Substitutions in a nanobody against an Spx/MgsR family regulator

The target is an Spx/MgsR family transcriptional regulator from Alphaproteobacteria: MIVVYGLKTCDSCTKARRWLGDAGLDHRFVDLRATPPASERLARWADALGGGALGAGALVNRRSITWRGLDAAERAEAEDASGALALVARHPSLIKRPVIEIEAETPGEPVVLQGWTEATRAALANTASAGA

The starting binder is a nanobody (VHH): QVQLQESGGGLVQPGGSLRLSCAASGFGVRHLFMSWVRQAPGEGREWVSSIDVVKGVTYYDDSVKGRFTIARDNVKNTLYLLMDSLKSDDTAVYYCTTIARDRRTGILLAVWGQGTQVTVSS

Backbone model:
């Protein structure tokens, strides 16, 4: 199962859902405002995206309006892994979208892709399947 | 377990060349999709290049097309990034990553290397 996490108003998230539908790939959508991710899920995403500062930093959208509204102390929080995770937990709109889990309902950690890029589409085409 | 170890980074002058290597160790997985990702100090991470291991199809970010070449040696289980015409903007830690299936369980997994520093300066 493919799970797309994003916002209903996010253009990249809409494009991702359309592409998956056109490709015949079963998927579901989770709205980050309606269903904010738990701290455990955020940590798993950071680990899947490279771990440490690389993975946690990948989650933070530094070009968002929410980021611009943070004070200097809050922005400094995002410089380390635990601070970045705490920050996006308080402000789910900071999460760089979409976040896509591949095989989310199998044992173990899901594979996580982020952003709607050529790399993400290629990874989905080469690793996901419509079924067995 | 699968581990990835990058090497081949270093200091080089603008216009120079480097070859990065990513040695994959460990049995029991089928690699499906492998990538190079980079992160400069104080910057967000950037995808650089990918290869579909099965079909051999390669993908490049526009910023590196024509300058970088991704390749894989299936016998040595090693991923390469050949970097030519290097620019100061290419300075970053370069990470190798793979999406693979465990051959015994069929579970899909992702693994990241520790990174190798590339510095382009005059």
């Amino acid at each position: 199962m493919i799970v797309v996490y994003g916002l209903k108003t996010c253009d990249s998230c809409t494009k991702a859902r359309r592409w998956l539908g056109d490709a015949g790939l079963d998927h579901r959508f989770v709205d980050l405002r309606a269903t904010p991710p738990a701290s455990e899920r955020l940590a798993r995403w950071a680990d899947a995206l490279g771990g440490g500062a690389l993975g946690a930093g990948a989650l933070v959208n530094r070009r968002s309006i929410t980021w611009r509204g943070l004070d200097a102390a809050e922005r400094a929080e995002a410089e380390d892994a635990s601070g970045a995770l705490a920050l996006v937990a308080r402000h789910p709109s900071l999460i760089k979208r979409p976040v896509i889990e591949i095989e989310a309902e199998t044992p173990g950690e899901p594979v996580v892709l982020q952003g709607w890029t050529e790399a993400t589409r290629a990874a989905l085409a080469n690793t996901a399947s419509a079924g067995a | 377990q699968v581990q990835l170890q990058e090497s081949g980074g270093g200091l080089v002058q603008p216009g120079g060349s480097l070859r990065l290597s990513c040695a994959a160790s460990g049995f029991g997985v089928r690699h499906l999709f492998m990538s190079w990702v980079r992160q400069a100090p104080g910057e967000g991470r950037e995808w650089v290049s990918s290869i579909d291991v099965v079909k051999g199809v390669t993908y490049y970010d526009d910023s590196v097309k024509g300058r970088f070449t991704i390749a894989r040696d299936n016998v040595k289980n090693t991923l390469y990034l050949l970097m030519d015409s290097l620019k100061s903007d290419d300075t970053a830690v370069y990470y190798c990553t793979t999406i693979a299936r465990d051959r015994r369980t069929g579970i899909l997994l992702a693994v990241w290397g520790q990174g190798t520093q590339v510095t382009v300066s005059s």

The site has three parts. The binder's CDR1 and CDR2 loops meet the target helix carrying E118 to T127, CDR3 lies across the strands bearing target I102 and V111, and framework residues surround target L49 and L54. Numbering is sequential along each chain and follows no antibody scheme. Every structure and binding effect described here is a computational prediction, not a measurement. Each variant is compared with the reference, meaning the best design so far, and all substitutions are in the binder.

1. What does L108K do in CDR3? Result: The variant is predicted to bind far worse. L108 rests against target I102 and V111, whereas the lysine variant has no reliably modelled position on the target. A charge is probably costly against these nonpolar side chains.

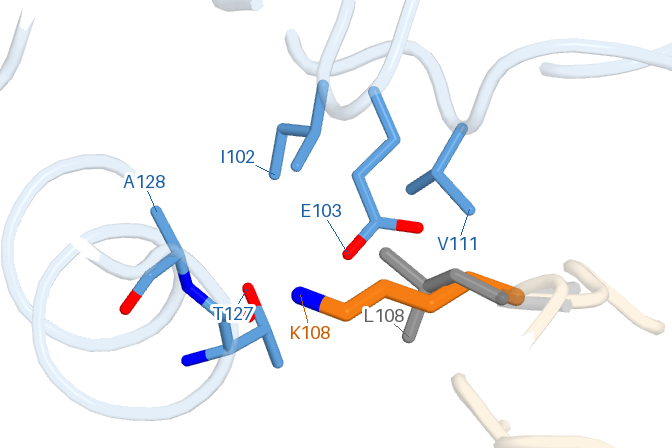
L108K overlaid on the reference pose, with the old side chain gray, the new one orange and target residues, including I102, E103 and V111, blue. Each close-up shows one of several predicted models, with close polar atoms joined by dashes; only those that persist from model to model count as bonds in the text.

2. How does Y59V in CDR2 fare? Result: Computed binding goes down sharply. The tyrosine lies against target E118 and A122, and with valine the binder's placement becomes uncertain. The short, branched side chain may be unable to reach the helix surface that the ring covers.

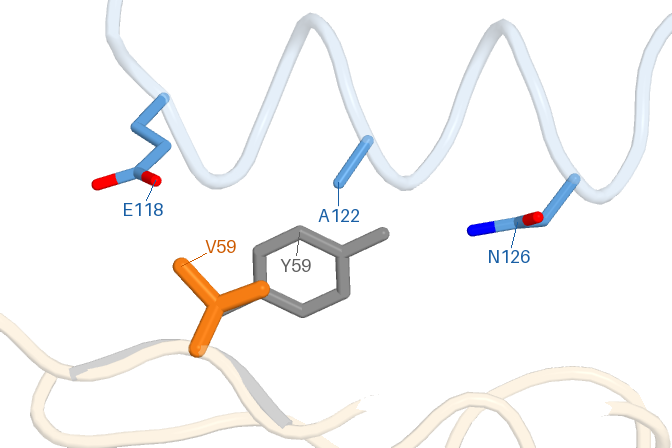
Y59V overlaid on the reference pose, with target E118, A122 and N126.

3. What happens with R101F in CDR3? Result: There is a large predicted loss. R101 forms a salt bridge with target E103 and a hydrogen bond to the backbone of target T127. A phenylalanine side chain can supply neither, which may explain why no dependable complex emerges.

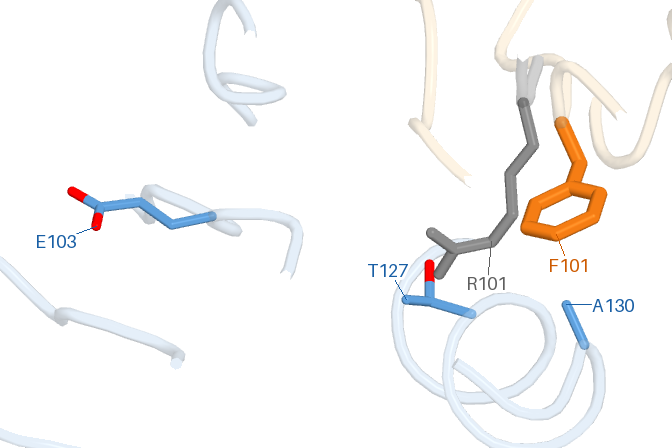
R101F beside target E103, T127 and A130.

4. And R101Y, at the same position? Result: It also ranks far worse, leaving the binding mode unresolved. Tyrosine can donate a hydrogen bond but has no positive charge to pair with target E103, so its hydroxyl seems an inadequate replacement for arginine's guanidinium group.

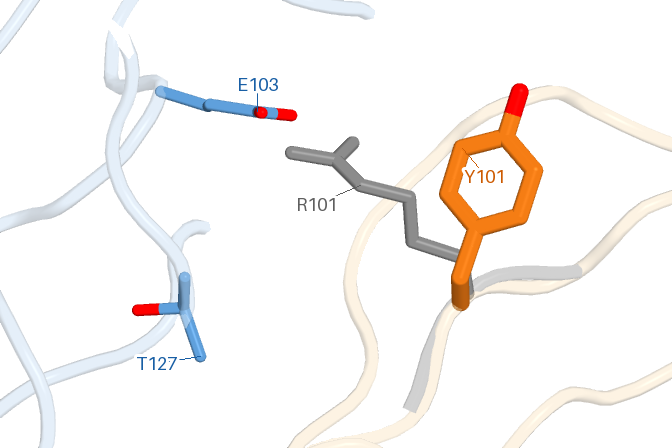
R101Y overlaid on the reference pose, with target E103 and T127.

5. What is the effect of F33E in CDR1? Result: Predicted binding is greatly reduced. F33 covers target A122, A123 and N126, while the glutamate variant cannot be placed with confidence. This alanine-rich helix face probably offers little to compensate for burying a carboxylate.

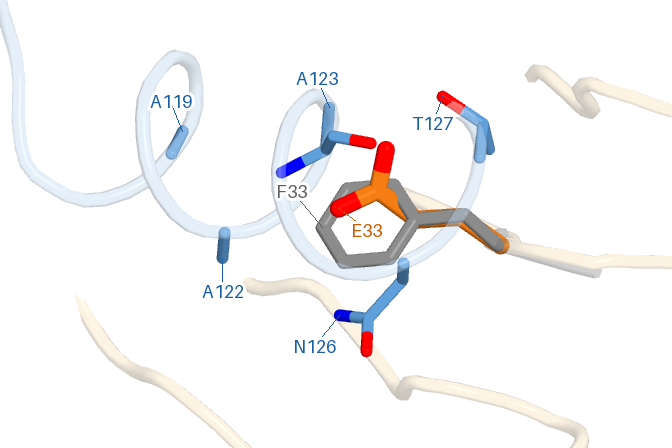
F33E overlaid on the reference pose, near target A119, A122, A123 and N126.

6. What comes of H31L in CDR1? Result: The variant is predicted to bind better and becomes the reference. Neither residue at position 31 keeps a steady contact with the target. Next door, binder L32 gains a backbone hydrogen bond to target N126 and loses contact with T127, while binder F33 and D52 stop packing against N126. A shift in the loop could be responsible, but the contacts give no direct explanation.

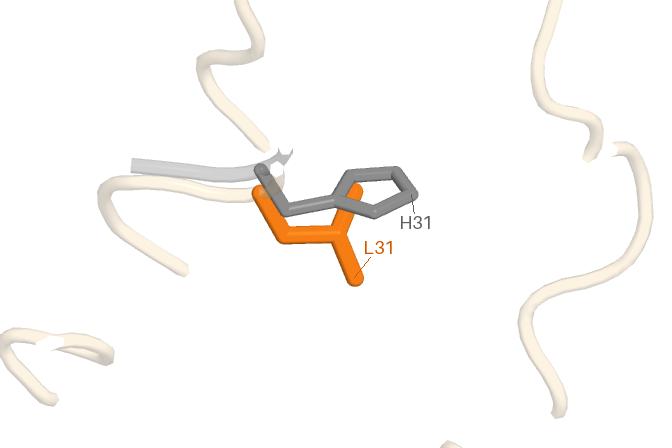
H31L, with no target residue near enough to be drawn.

7. How does R101K in CDR3 compare? Result: Computed binding goes down steeply. The reference has the salt bridge from R101 to target E103, but the lysine variant finds no convincing fit. Since lysine is also positive, arginine's reach and forked hydrogen-bonding group appear to matter beyond charge alone.

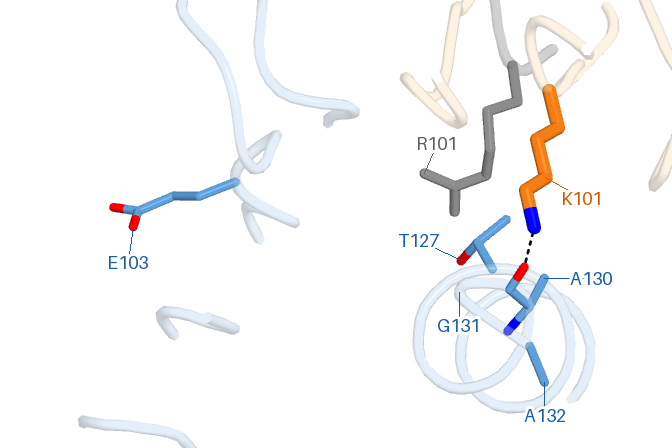
R101K with target E103, T127 and A130 to A132.

8. What does I107G do in CDR3? Result: It ranks worse. I107 only grazes target T106 and P107, and glycine retains just a marginal contact with T106. So small a difference hardly explains the outcome, although glycine may also make the loop more flexible.

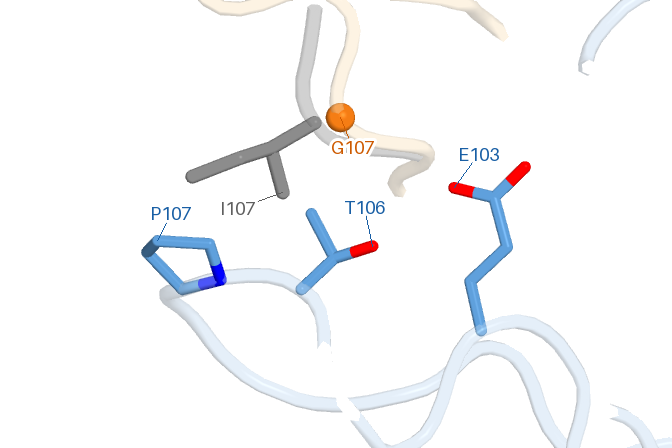
I107G near target E103, T106 and P107.

9. What about S50W in CDR2? Result: The predicted loss is large. The small serine just brushes target A119, and with tryptophan the arrangement of the complex is uncertain. There may be too little room for an indole ring against the helix.

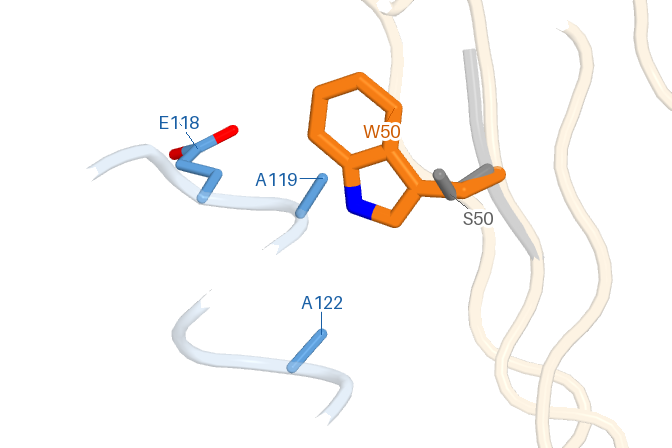
S50W beside target E118, A119 and A122.

10. How does A110Q in CDR3 turn out? Result: Predicted binding is improved, and A110Q joins H31L in the reference. Alanine contacts only target V111. Glutamine keeps that contact, reaches target A48 and hydrogen bonds to the V112 backbone, while binder I107 settles against target P107. The amide plausibly helps by satisfying an available backbone group on the strand.

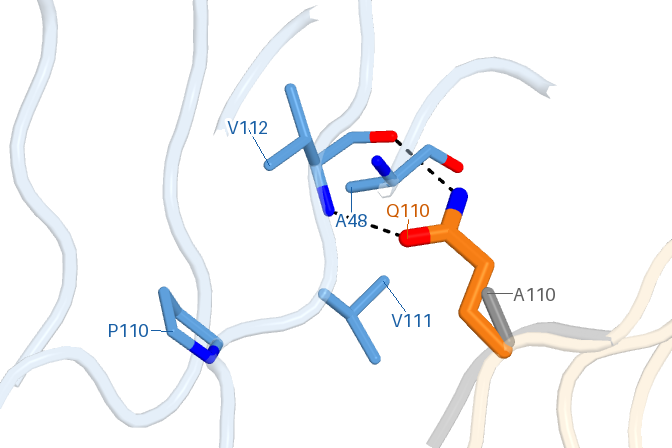
A110Q with target A48, P110, V111 and V112.

11. What follows from Q110L? Result: The variant is predicted to bind much worse. Glutamine's contacts with target A48, V111 and V112 give way to a complex too uncertain to interpret. Leucine has comparable bulk but no amide, suggesting that nonpolar contact cannot replace the hydrogen bond.

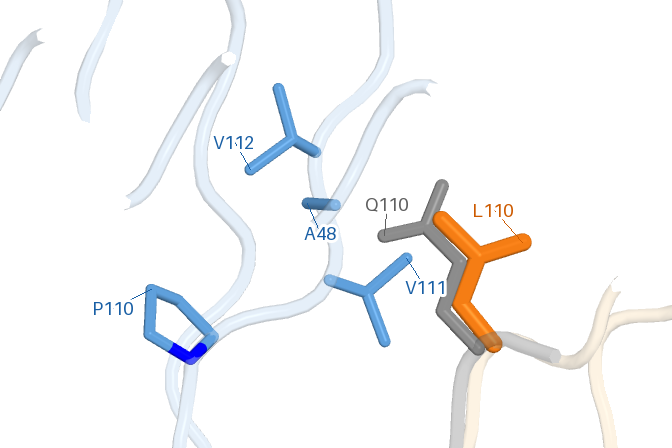
Q110L beside target A48, P110, V111 and V112.

12. And what of Q110H? Result: It ranks far worse. Histidine still meets target V111 but loses the A48 contact and the bond to the V112 backbone, and binder F33 loses its contact with target A119. Polarity alone seems insufficient, perhaps because the rigid ring cannot match glutamine's geometry.

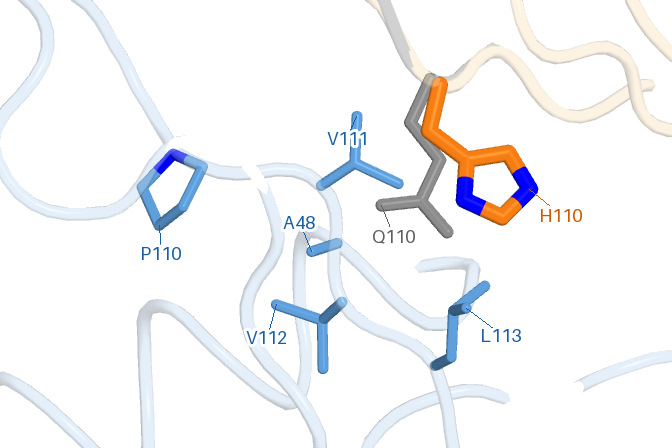
Q110H with target A48 and P110 to L113.

13. What does F33L do in CDR1? Result: Computed binding goes up, and F33L is carried forward with H31L and A110Q. In the reference F33 touches target A119, A122 and A123, while leucine touches only A123. Elsewhere, binder W47 gains contact with target T117, binder V54 meets target N126, and binder R45 forms a backbone hydrogen bond to target K96. A smaller side chain that remains nonpolar may let the whole nanobody seat better.

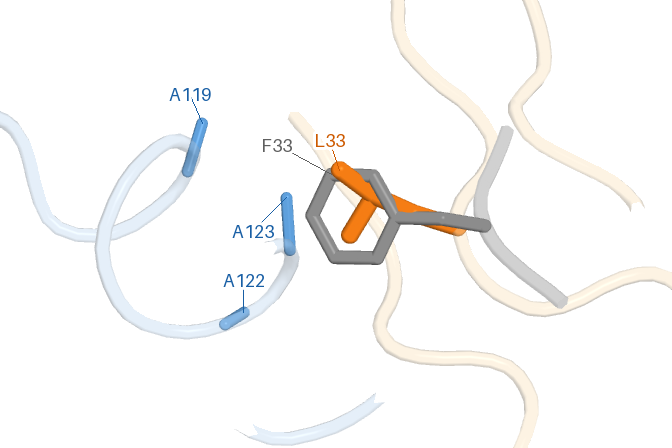
F33L beside target A119, A122 and A123.

14. How does L108E in CDR3 fare? Result: Predicted binding is reduced. L108 now nestles among target I102, E103, V111 and T127, whereas glutamate merely skims E109, V111 and T127. Binder R101 loses both its salt bridge and its hydrogen bond, and binder V54 parts from target N126. Taken with L108K, this suggests that neither charge suits the patch and that leucine helps position R101.

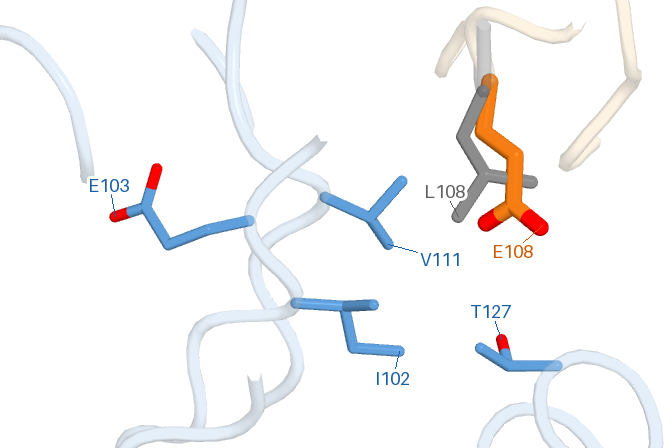
L108E with target I102, E103, V111 and T127.

15. What happens with S50Y in CDR2? Result: It is a predicted loss. Where serine scarcely reaches target A119, tyrosine contacts E118, A119 and A122 and hydrogen bonds to the E118 backbone. However, binder L32 and R45 lose their backbone hydrogen bonds to target N126 and K96, and binder W47 leaves target T117. As with tryptophan, bulk here may wedge the partners apart, outweighing any local benefit.

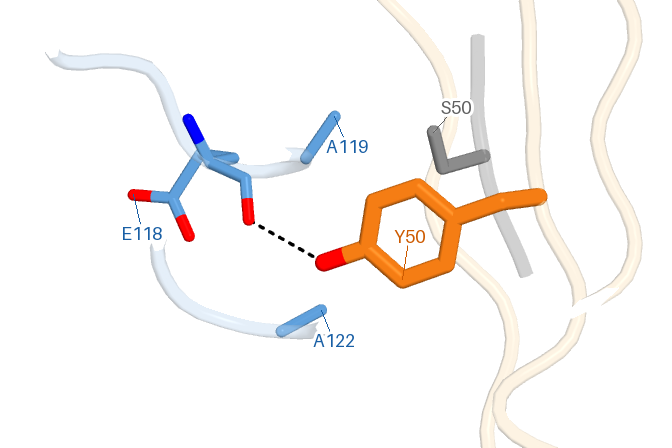
S50Y beside target E118, A119 and A122.

16. What is the effect of Q110A, which restores the starting residue? Result: The variant is predicted to bind worse. Alanine gives up the contact with target A48 and the bond to the V112 backbone, and only grazes V111. Binder L32 and V54 also lose their interactions with target N126. The reversal supports a role for glutamine with F33L present too, and Q110 stays.

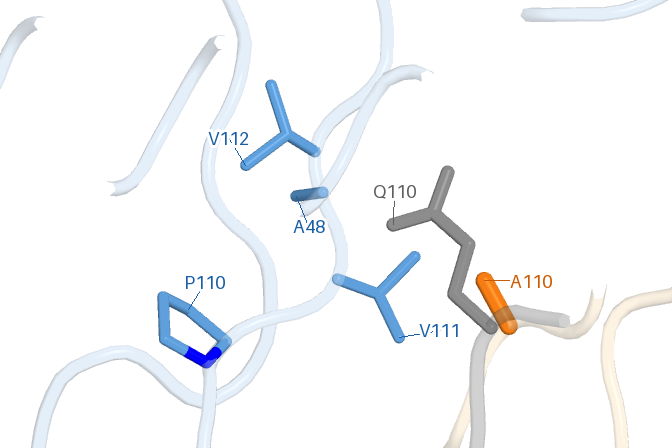
Q110A with target A48, P110, V111 and V112.

The best design overall carries H31L, F33L and A110Q, has a confidently modelled interface, and is predicted to bind far better than the start: QVQLQESGGGLVQPGGSLRLSCAASGFGVRLLLMSWVRQAPGEGREWVSSIDVVKGVTYYDDSVKGRFTIARDNVKNTLYLLMDSLKSDDTAVYYCTTIARDRRTGILLQVWGQGTQVTVSS

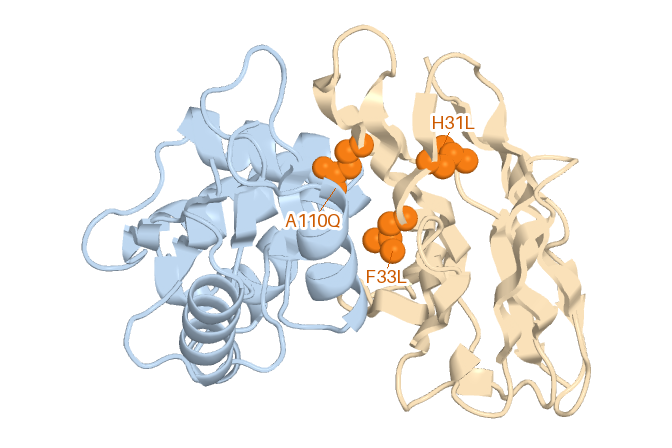
The whole final complex, with the target pale blue, the binder pale orange and the side chains changed by H31L, F33L and A110Q as orange spheres.

What does this target want from a binder? In CDR3, the predictions favor arginine at 101 to pair with target E103, leucine at 108 against target I102 and V111, and glutamine at 110 to bond with the target V112 backbone. Along the target helix, they favor a medium-sized nonpolar leucine at binder position 33, tyrosine at 59 and a small residue such as serine at 50. Leucine at 31 is also preferred, apparently for an indirect effect. Binder Q39, R45, Y95 and W112 enclose target L54 in the model, although no variant tests them.

The predictions argue against a charge at binder position 108, glutamate at 33, large rings at 50, valine at 59 and glycine at 107. They also disfavor replacing R101 or Q110, even with a residue of similar charge or polarity. Above all, they favor side chains that preserve the fit of the whole interface over those that add local contacts at its expense.